# Nanobody substitutions against a Pseudidiomarina plasmid stabilization protein

The target is a plasmid stabilization protein from Pseudidiomarina. The modelled site centres on its N-terminal strand and the following helix, with neighbouring strands and a second helix at the edges.

Target sequence: MIFWEMDALQDRFEFYRFIHAENPIAAERADVHLVKAIQRLEQFPELGVKRPDLPGRFLVIPSLSLTVLYTHELKEAVTTVYILRAWHEKRHYPPPFKQPSANS

Starting nanobody (VHH): QVQLQESGGGLVQAGGSLRLSCAASGFTSSIGIMGWYRQAPGKEREFVAAIDSYGYTLYADSVKGRFTISRDNAKNTVYLQMNSLKPEDTAVYYCAANSRRRGIKTRYWGQGTQVTVSS

In silico complex, binder last:
């Protein structure tokens, strides 16, 4: 089971838009590739590298120059993979690790 | 304060159509992404469709070609046109939105609207 957090969807939209501005066909192909790479995490949830300073794992997709931050859990024999963030390897932004804010 | 209110759910025959609406109110900053998730009985919540403030859309593979997400930024409302409905589309549909304030992103959920597709 793949669950896209809204922040990860925003990152995916930004990636798609960046490519689409120059080549709509390439944007579609890149998005299909991203989805396929993430789908492999259902079978192999520990494929990404764990970092000691972050709560999740990093999956690097070199052909897209993307890194994906995700977590996973196993409940009742079902693996759920939570896609938290995705960014281009040259893009600079702070790690997504933060204590959750209360949303009452 | 902040509310997402879904409407348009109901019972429909297989092959039929429904249009869901989600009105957002009480937001003090712009809404970036709006979208739909669904949860069938005994299953985990899954992504359905999302739309950003620029009008770009993303769909789950299971609904691509049958569902269309759209948005009216002036009304802060997102719509999900669901065509060619199948029994496996039966679920509670939840509206979701992100808001950003002072660099903090907060996610909001609606209470859900039931969609039932009979054969």

Structures and outcomes alike are computed: each verdict reflects how a predicted interface scores, not an assay. Each step modifies the template, the best design so far, and is compared with it. All substitutions are in the binder, and numbering is sequential along each chain rather than by an antibody scheme.

## Step 1: tyrosine 108 to phenylalanine

Changing tyrosine 108 to phenylalanine in CDR3 scores level with the template and is not kept. Tyrosine only grazes target Asn103 and phenylalanine has no stable contact, so the hydroxyl appears to contribute little.

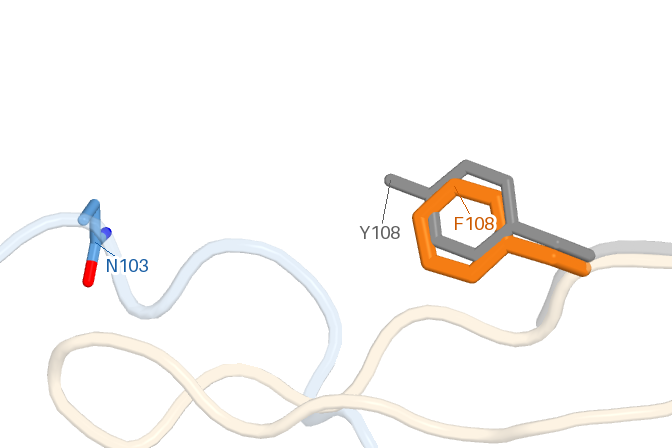
Tyrosine 108 to phenylalanine beside target Asn103, with the old side chain gray, the new one orange and the target blue. The close-ups each come from a single predicted structure, whose polar contacts are dashed; a bond that most other predictions lack is treated as absent in the text.

## Step 2: isoleucine 33 to phenylalanine, threonine 57 to aspartate

This pair scores far below the template. In CDR1, Ile33 rests against target Met6, Leu9, Gln10 and Phe13, while Thr57 in CDR2 just brushes Phe13. The variant cannot be placed reliably. A ring may crowd the helix, but the added charge could also be responsible.

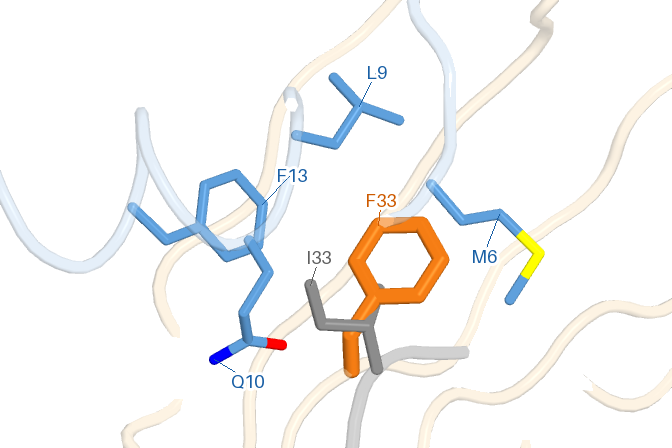
Isoleucine 33 to phenylalanine, with target Met6, Leu9, Gln10 and Phe13.

## Step 3: isoleucine 33 to threonine

Threonine here is expected to make little difference, and Ile33 stays. The smaller side chain keeps target Met6 and Phe13 but gives up Leu9 and Gln10, suggesting that a compact, branched residue is enough.

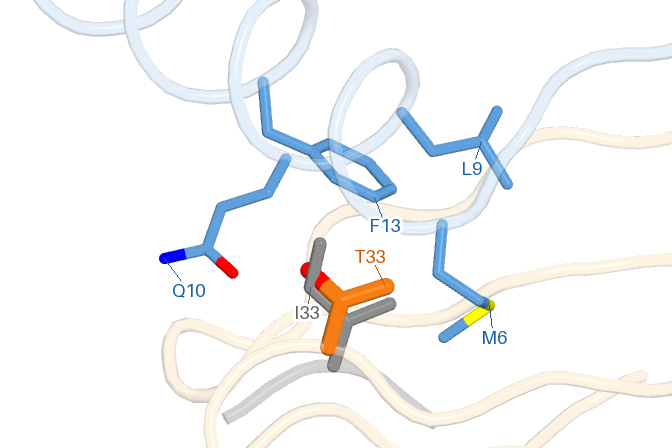
Isoleucine 33 to threonine, with target Met6, Leu9, Gln10 and Phe13.

## Step 4: tyrosine 56 to glutamate, leucine 58 to tyrosine

Together these CDR2 substitutions are expected to hurt badly. In the template, Tyr56 lies against target Phe13, Tyr16 and Arg17, and Leu58 against Arg12 and Phe13. The variant has no dependable binding mode, perhaps through losing one ring, forcing in another, or both.

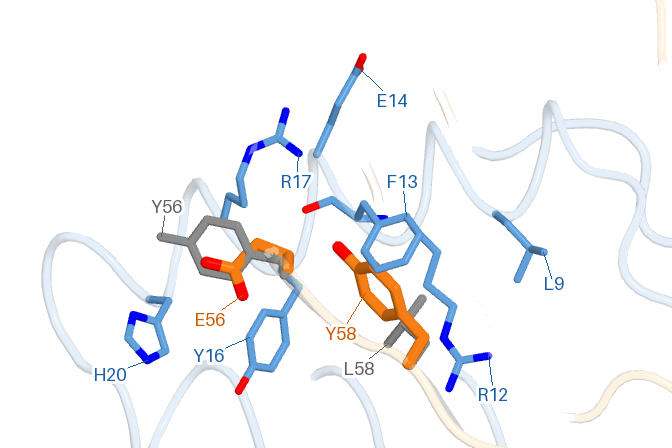
Tyrosine 56 to glutamate and leucine 58 to tyrosine, laid onto the template's pose near target Arg12, Phe13, Tyr16 and Arg17.

## Step 5: asparagine 98 to leucine

Leucine at this CDR3 position scores above the template and is carried forward. Asn98 touches target Met6 and hydrogen-bonds to Asp7; leucine gives up that bond and sits against Met6 and Gln10. Elsewhere, binder Phe47 meets target Trp4, and binder Asp61 and Lys105 gain hydrogen bonds to target Gln39 and Gln10, respectively. The benefit may come from a better fit against the helix and these wider adjustments.

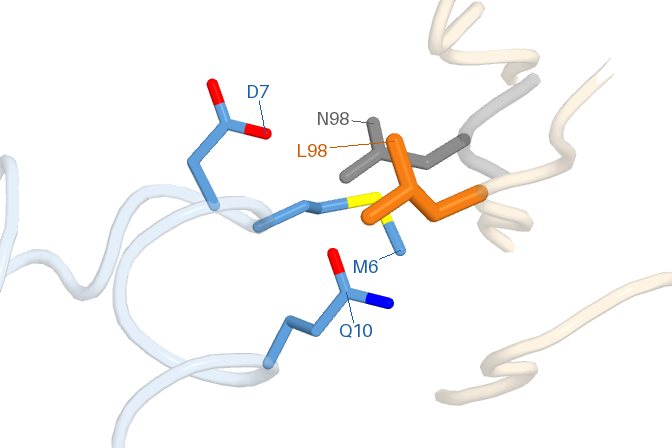
Asparagine 98 to leucine, with target Met6, Asp7 and Gln10.

## Step 6: leucine 58 to methionine, arginine 100 to aspartate

The pair is expected to help, and both substitutions enter the template. Met58 keeps leucine's contacts with target Arg12 and Phe13 and also reaches Tyr16. In CDR3, Arg100 has no lasting contact, and Asp100 only skims target Gln10. Flexible methionine often fits well against aromatic rings, but this step cannot separate that from the charge reversal.

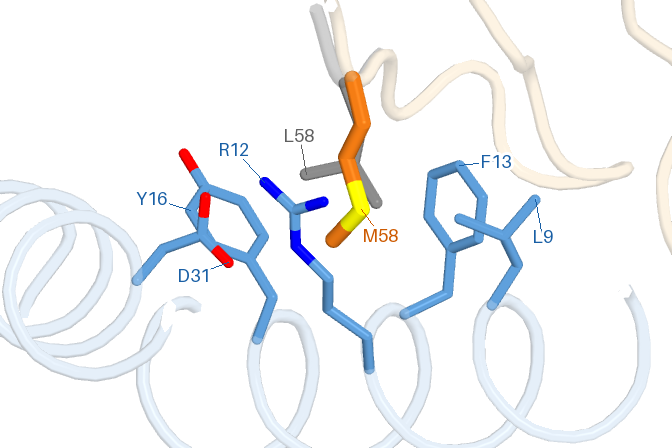
Leucine 58 to methionine, with target Arg12, Phe13 and Tyr16.

## Step 7: methionine 58 to aspartate

With aspartate here, the design scores far below the template. Asp58 forms a salt bridge with target Arg12 and still touches Phe13, but loses Tyr16. Binder Tyr56 also loses its packing and hydrogen bond with target His20, and binder Asp61 its bond to Gln39, although Leu98 gains target Asp7. The salt bridge apparently cannot make up for putting a short, charged group on an aromatic surface.

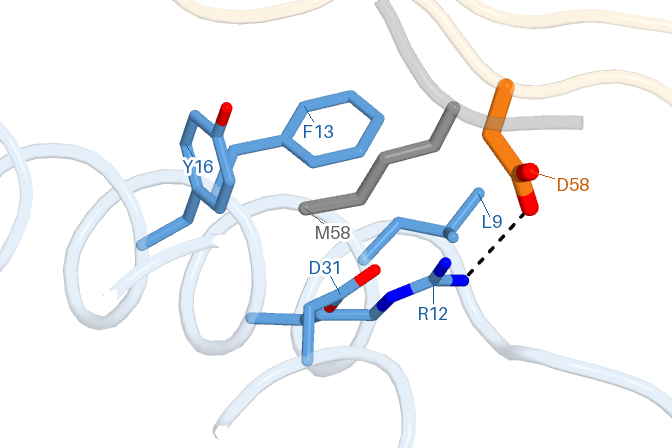
Methionine 58 to aspartate, with target Arg12, Phe13 and Tyr16.

## Step 8: methionine 58 to isoleucine

Isoleucine at the same position is expected to hurt. It retains target Arg12 and Phe13 but trades Tyr16 for Leu9, and the hydrogen bond from binder Tyr56 to target His20 disappears. Nonpolar character alone seems insufficient; reach and shape probably matter too.

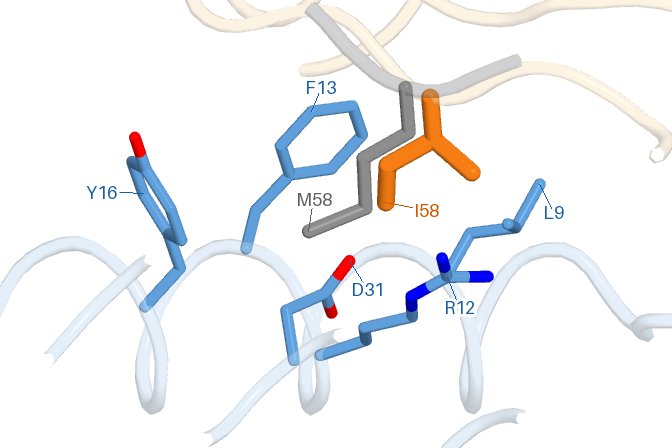
Methionine 58 to isoleucine, with target Leu9, Arg12, Phe13 and Tyr16.

## Step 9: alanine 96 to leucine, lysine 105 to tyrosine

These CDR3 substitutions score far below the template. Ala96 sits against target Met6, while Lys105 hydrogen-bonds to target Gln10 and lies near the similarly charged Arg85. No trustworthy complex emerges for the variant. Crowding at Met6 is plausible, though neither substitution is tested alone.

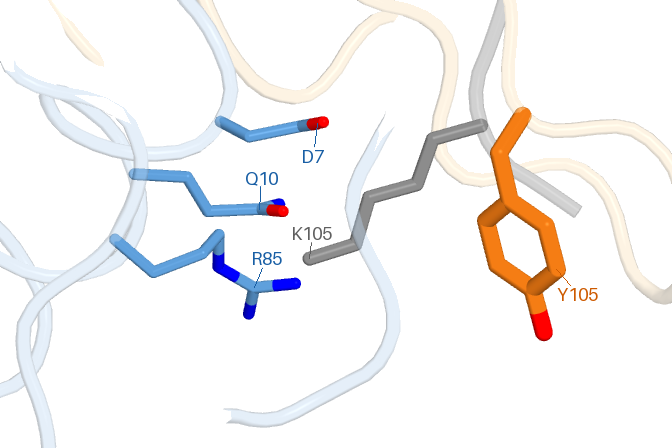
Lysine 105 to tyrosine, laid onto the template's pose near target Asp7, Gln10 and Arg85.

## Step 10: tyrosine 56 to leucine, methionine 58 to valine

The combination scores below the template. Leu56 still covers target Phe13, Tyr16 and Arg17, but neither touches nor hydrogen-bonds to His20. Val58 holds target Arg12 and Phe13 and misses Tyr16. Both side chains are shorter, and reduced coverage of the helix is a likely cause.

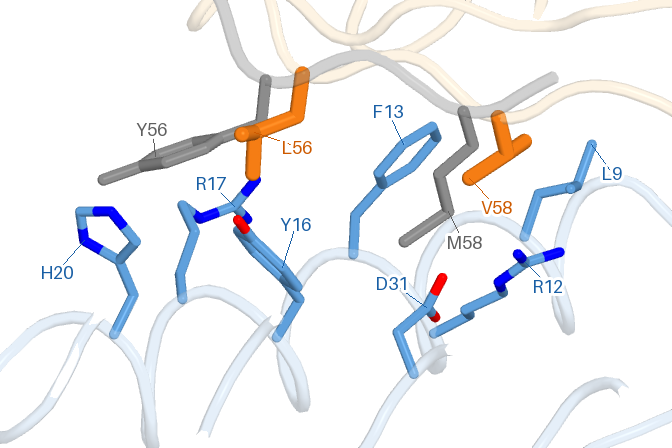
Tyrosine 56 to leucine and methionine 58 to valine, with target Arg12, Phe13, Tyr16, Arg17 and His20.

## Step 11: leucine 98 to tryptophan

Tryptophan here is expected to hurt greatly. Like leucine, it contacts target Met6 and Gln10, while binder Lys105 loses its hydrogen bond to Gln10. These contacts do not explain so large a drop, although the bulky ring may fit poorly.

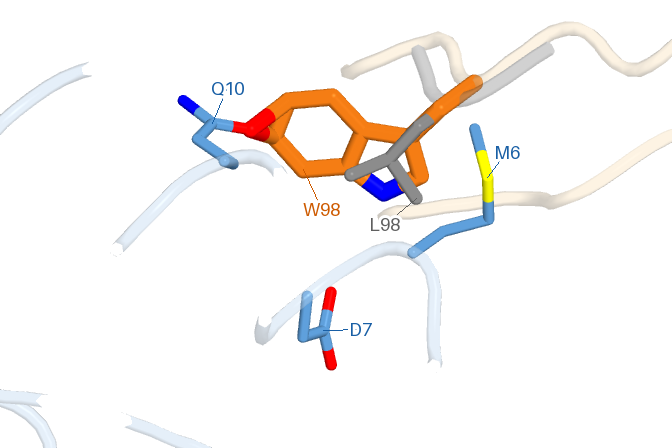
Leucine 98 to tryptophan, with target Met6, Asp7 and Gln10.

## Step 12: aspartate 52 to tryptophan, alanine 97 to methionine

The resulting design scores far below the template. Asp52 in CDR2 touches target Phe13 and forms a salt bridge with Arg17; Ala97 in CDR3 hardly reaches target Met6. The variant's placement is uncertain. Tryptophan cannot supply the salt bridge, and added bulk at either position could also contribute.

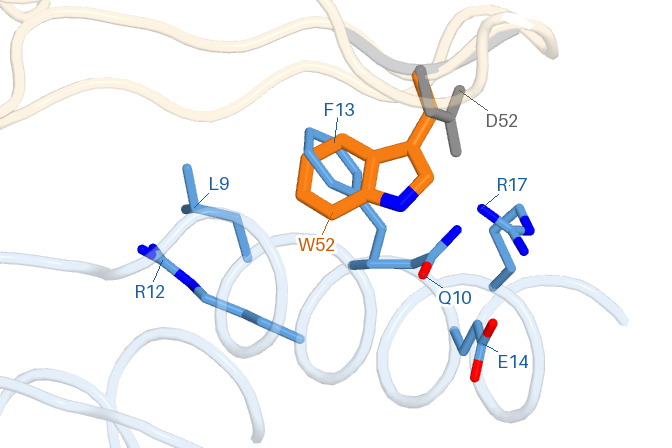
Aspartate 52 to tryptophan, laid onto the template's pose near target Phe13 and Arg17.

## Step 13: leucine 98 to glutamine

Glutamine scores about the same as leucine, which stays in the template. Gln98 keeps target Met6 and exchanges packing against Gln10 for a hydrogen bond to Asp7. Binder Tyr37 loses target Met6, and binder Lys105 its bond to Gln10. Since a polar residue can match leucine, size and fit may matter more here than hydrophobicity.

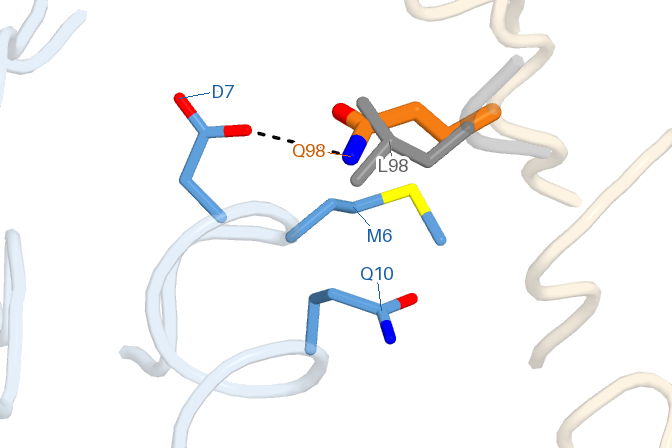
Leucine 98 to glutamine, with target Met6, Asp7 and Gln10.

## Step 14: aspartate 100 to histidine

This substitution is expected neither to help nor to hurt, so Asp100 remains. Histidine turns a glancing contact with target Gln10 into a hydrogen bond. At the interface rim, such a bond may simply replace one with water.

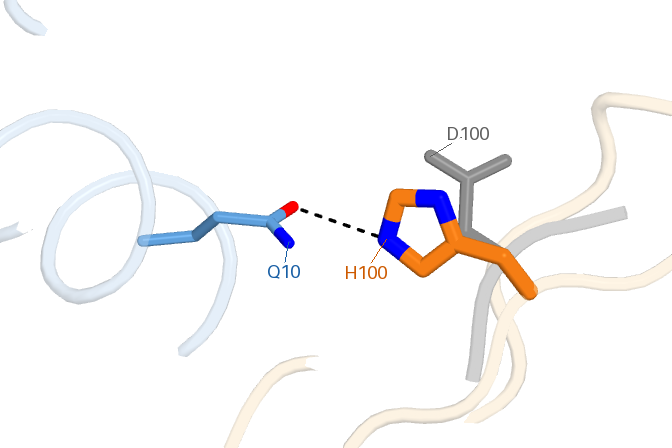
Aspartate 100 to histidine, with target Gln10.

## Step 15: tyrosine 56 to tryptophan, methionine 58 to aspartate

These two are expected to hurt severely. Trp56 keeps only target Tyr16, losing Phe13, Arg17 and His20, and Asp58 makes only a salt bridge with target Arg12. Binder Ala50 and Asp61 lose target Phe13 and Gln39, respectively, while Leu98 gains target Asp7. Asp58 alone is already very costly in step 7, so tryptophan's share is unclear.

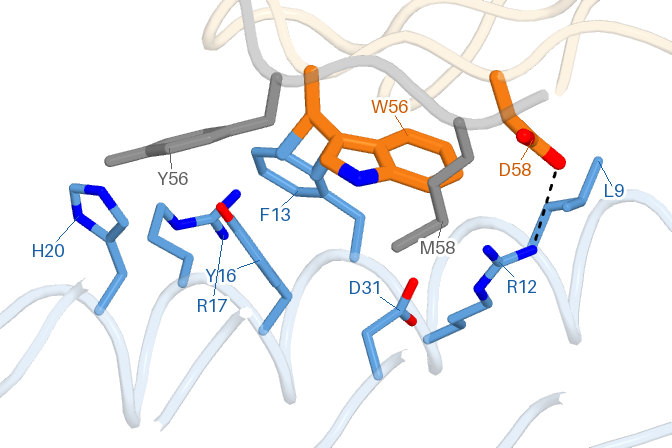
Tyrosine 56 to tryptophan and methionine 58 to aspartate, with target Arg12, Phe13, Tyr16, Arg17 and His20.

## Step 16: glycine 32 to leucine

Leucine at this CDR1 position scores above the template and is kept. Glycine makes no consistent contact, whereas Leu32 rests against target Gln10, which loses its hydrogen bond to binder Lys105. The added packing appears to outweigh that loss, and replacing glycine may also steady the loop.

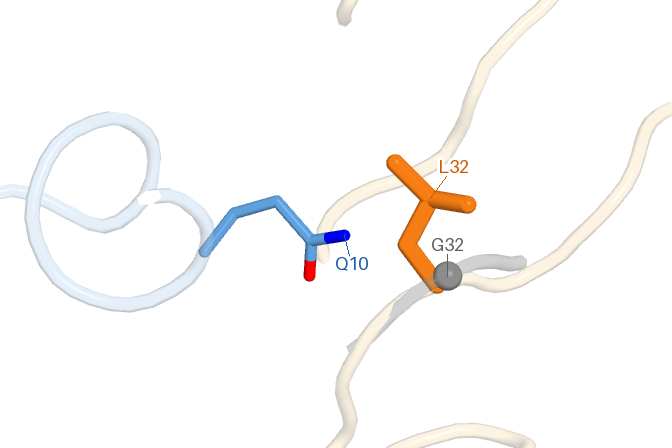
Glycine 32 to leucine, with target Gln10.

## The final design

The best design carries glycine 32 to leucine, leucine 58 to methionine, asparagine 98 to leucine and arginine 100 to aspartate. It scores far above the start, and its interface is predicted with confidence.

Final sequence: QVQLQESGGGLVQAGGSLRLSCAASGFTSSILIMGWYRQAPGKEREFVAAIDSYGYTMYADSVKGRFTISRDNAKNTVYLQMNSLKPEDTAVYYCAALSDRRGIKTRYWGQGTQVTVSS

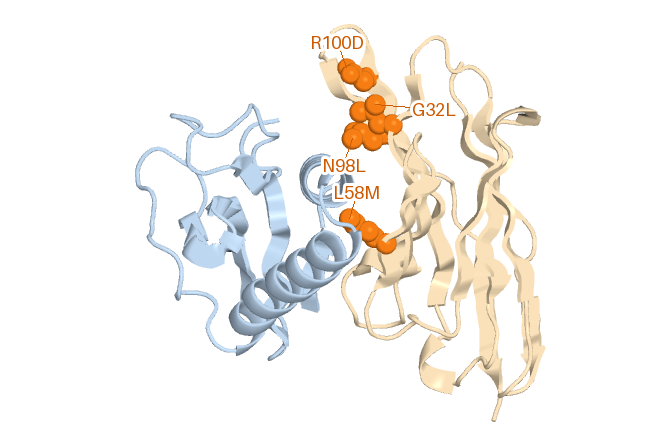
The final complex, with the target pale blue, the binder pale orange and side chains that differ from the start as orange spheres.

## What this target wants from a binder

The predictions favor broad CDR2 coverage of the target helix at Arg12, Phe13, Tyr16, Arg17 and His20. Binder position 58 does best with a long, flexible, nonpolar side chain that reaches Tyr16. Binder Tyr56, which extends to His20, and Asp52, which pairs with Arg17, look worth keeping, although neither is changed alone.

Around target Met6 and Gln10, they favor moderate size in the binder: leucine at 32, isoleucine or threonine at 33, and leucine or glutamine at 98. The framework residues Tyr37, Arg45, Phe47 and Trp109 cover the target strand at Phe3 and Trp4, and binder Arg107 pairs with target Glu5, but no step tests these positions.

The predictions disfavor aspartate or isoleucine at 58 and tryptophan at 98. Bulkier residues at 33, 52, 96 and 97 are suspect, though seen only in paired substitutions. The changes tried alone at 100 and 108 make little difference, and a new hydrogen bond or salt bridge is not enough by itself to improve predicted binding.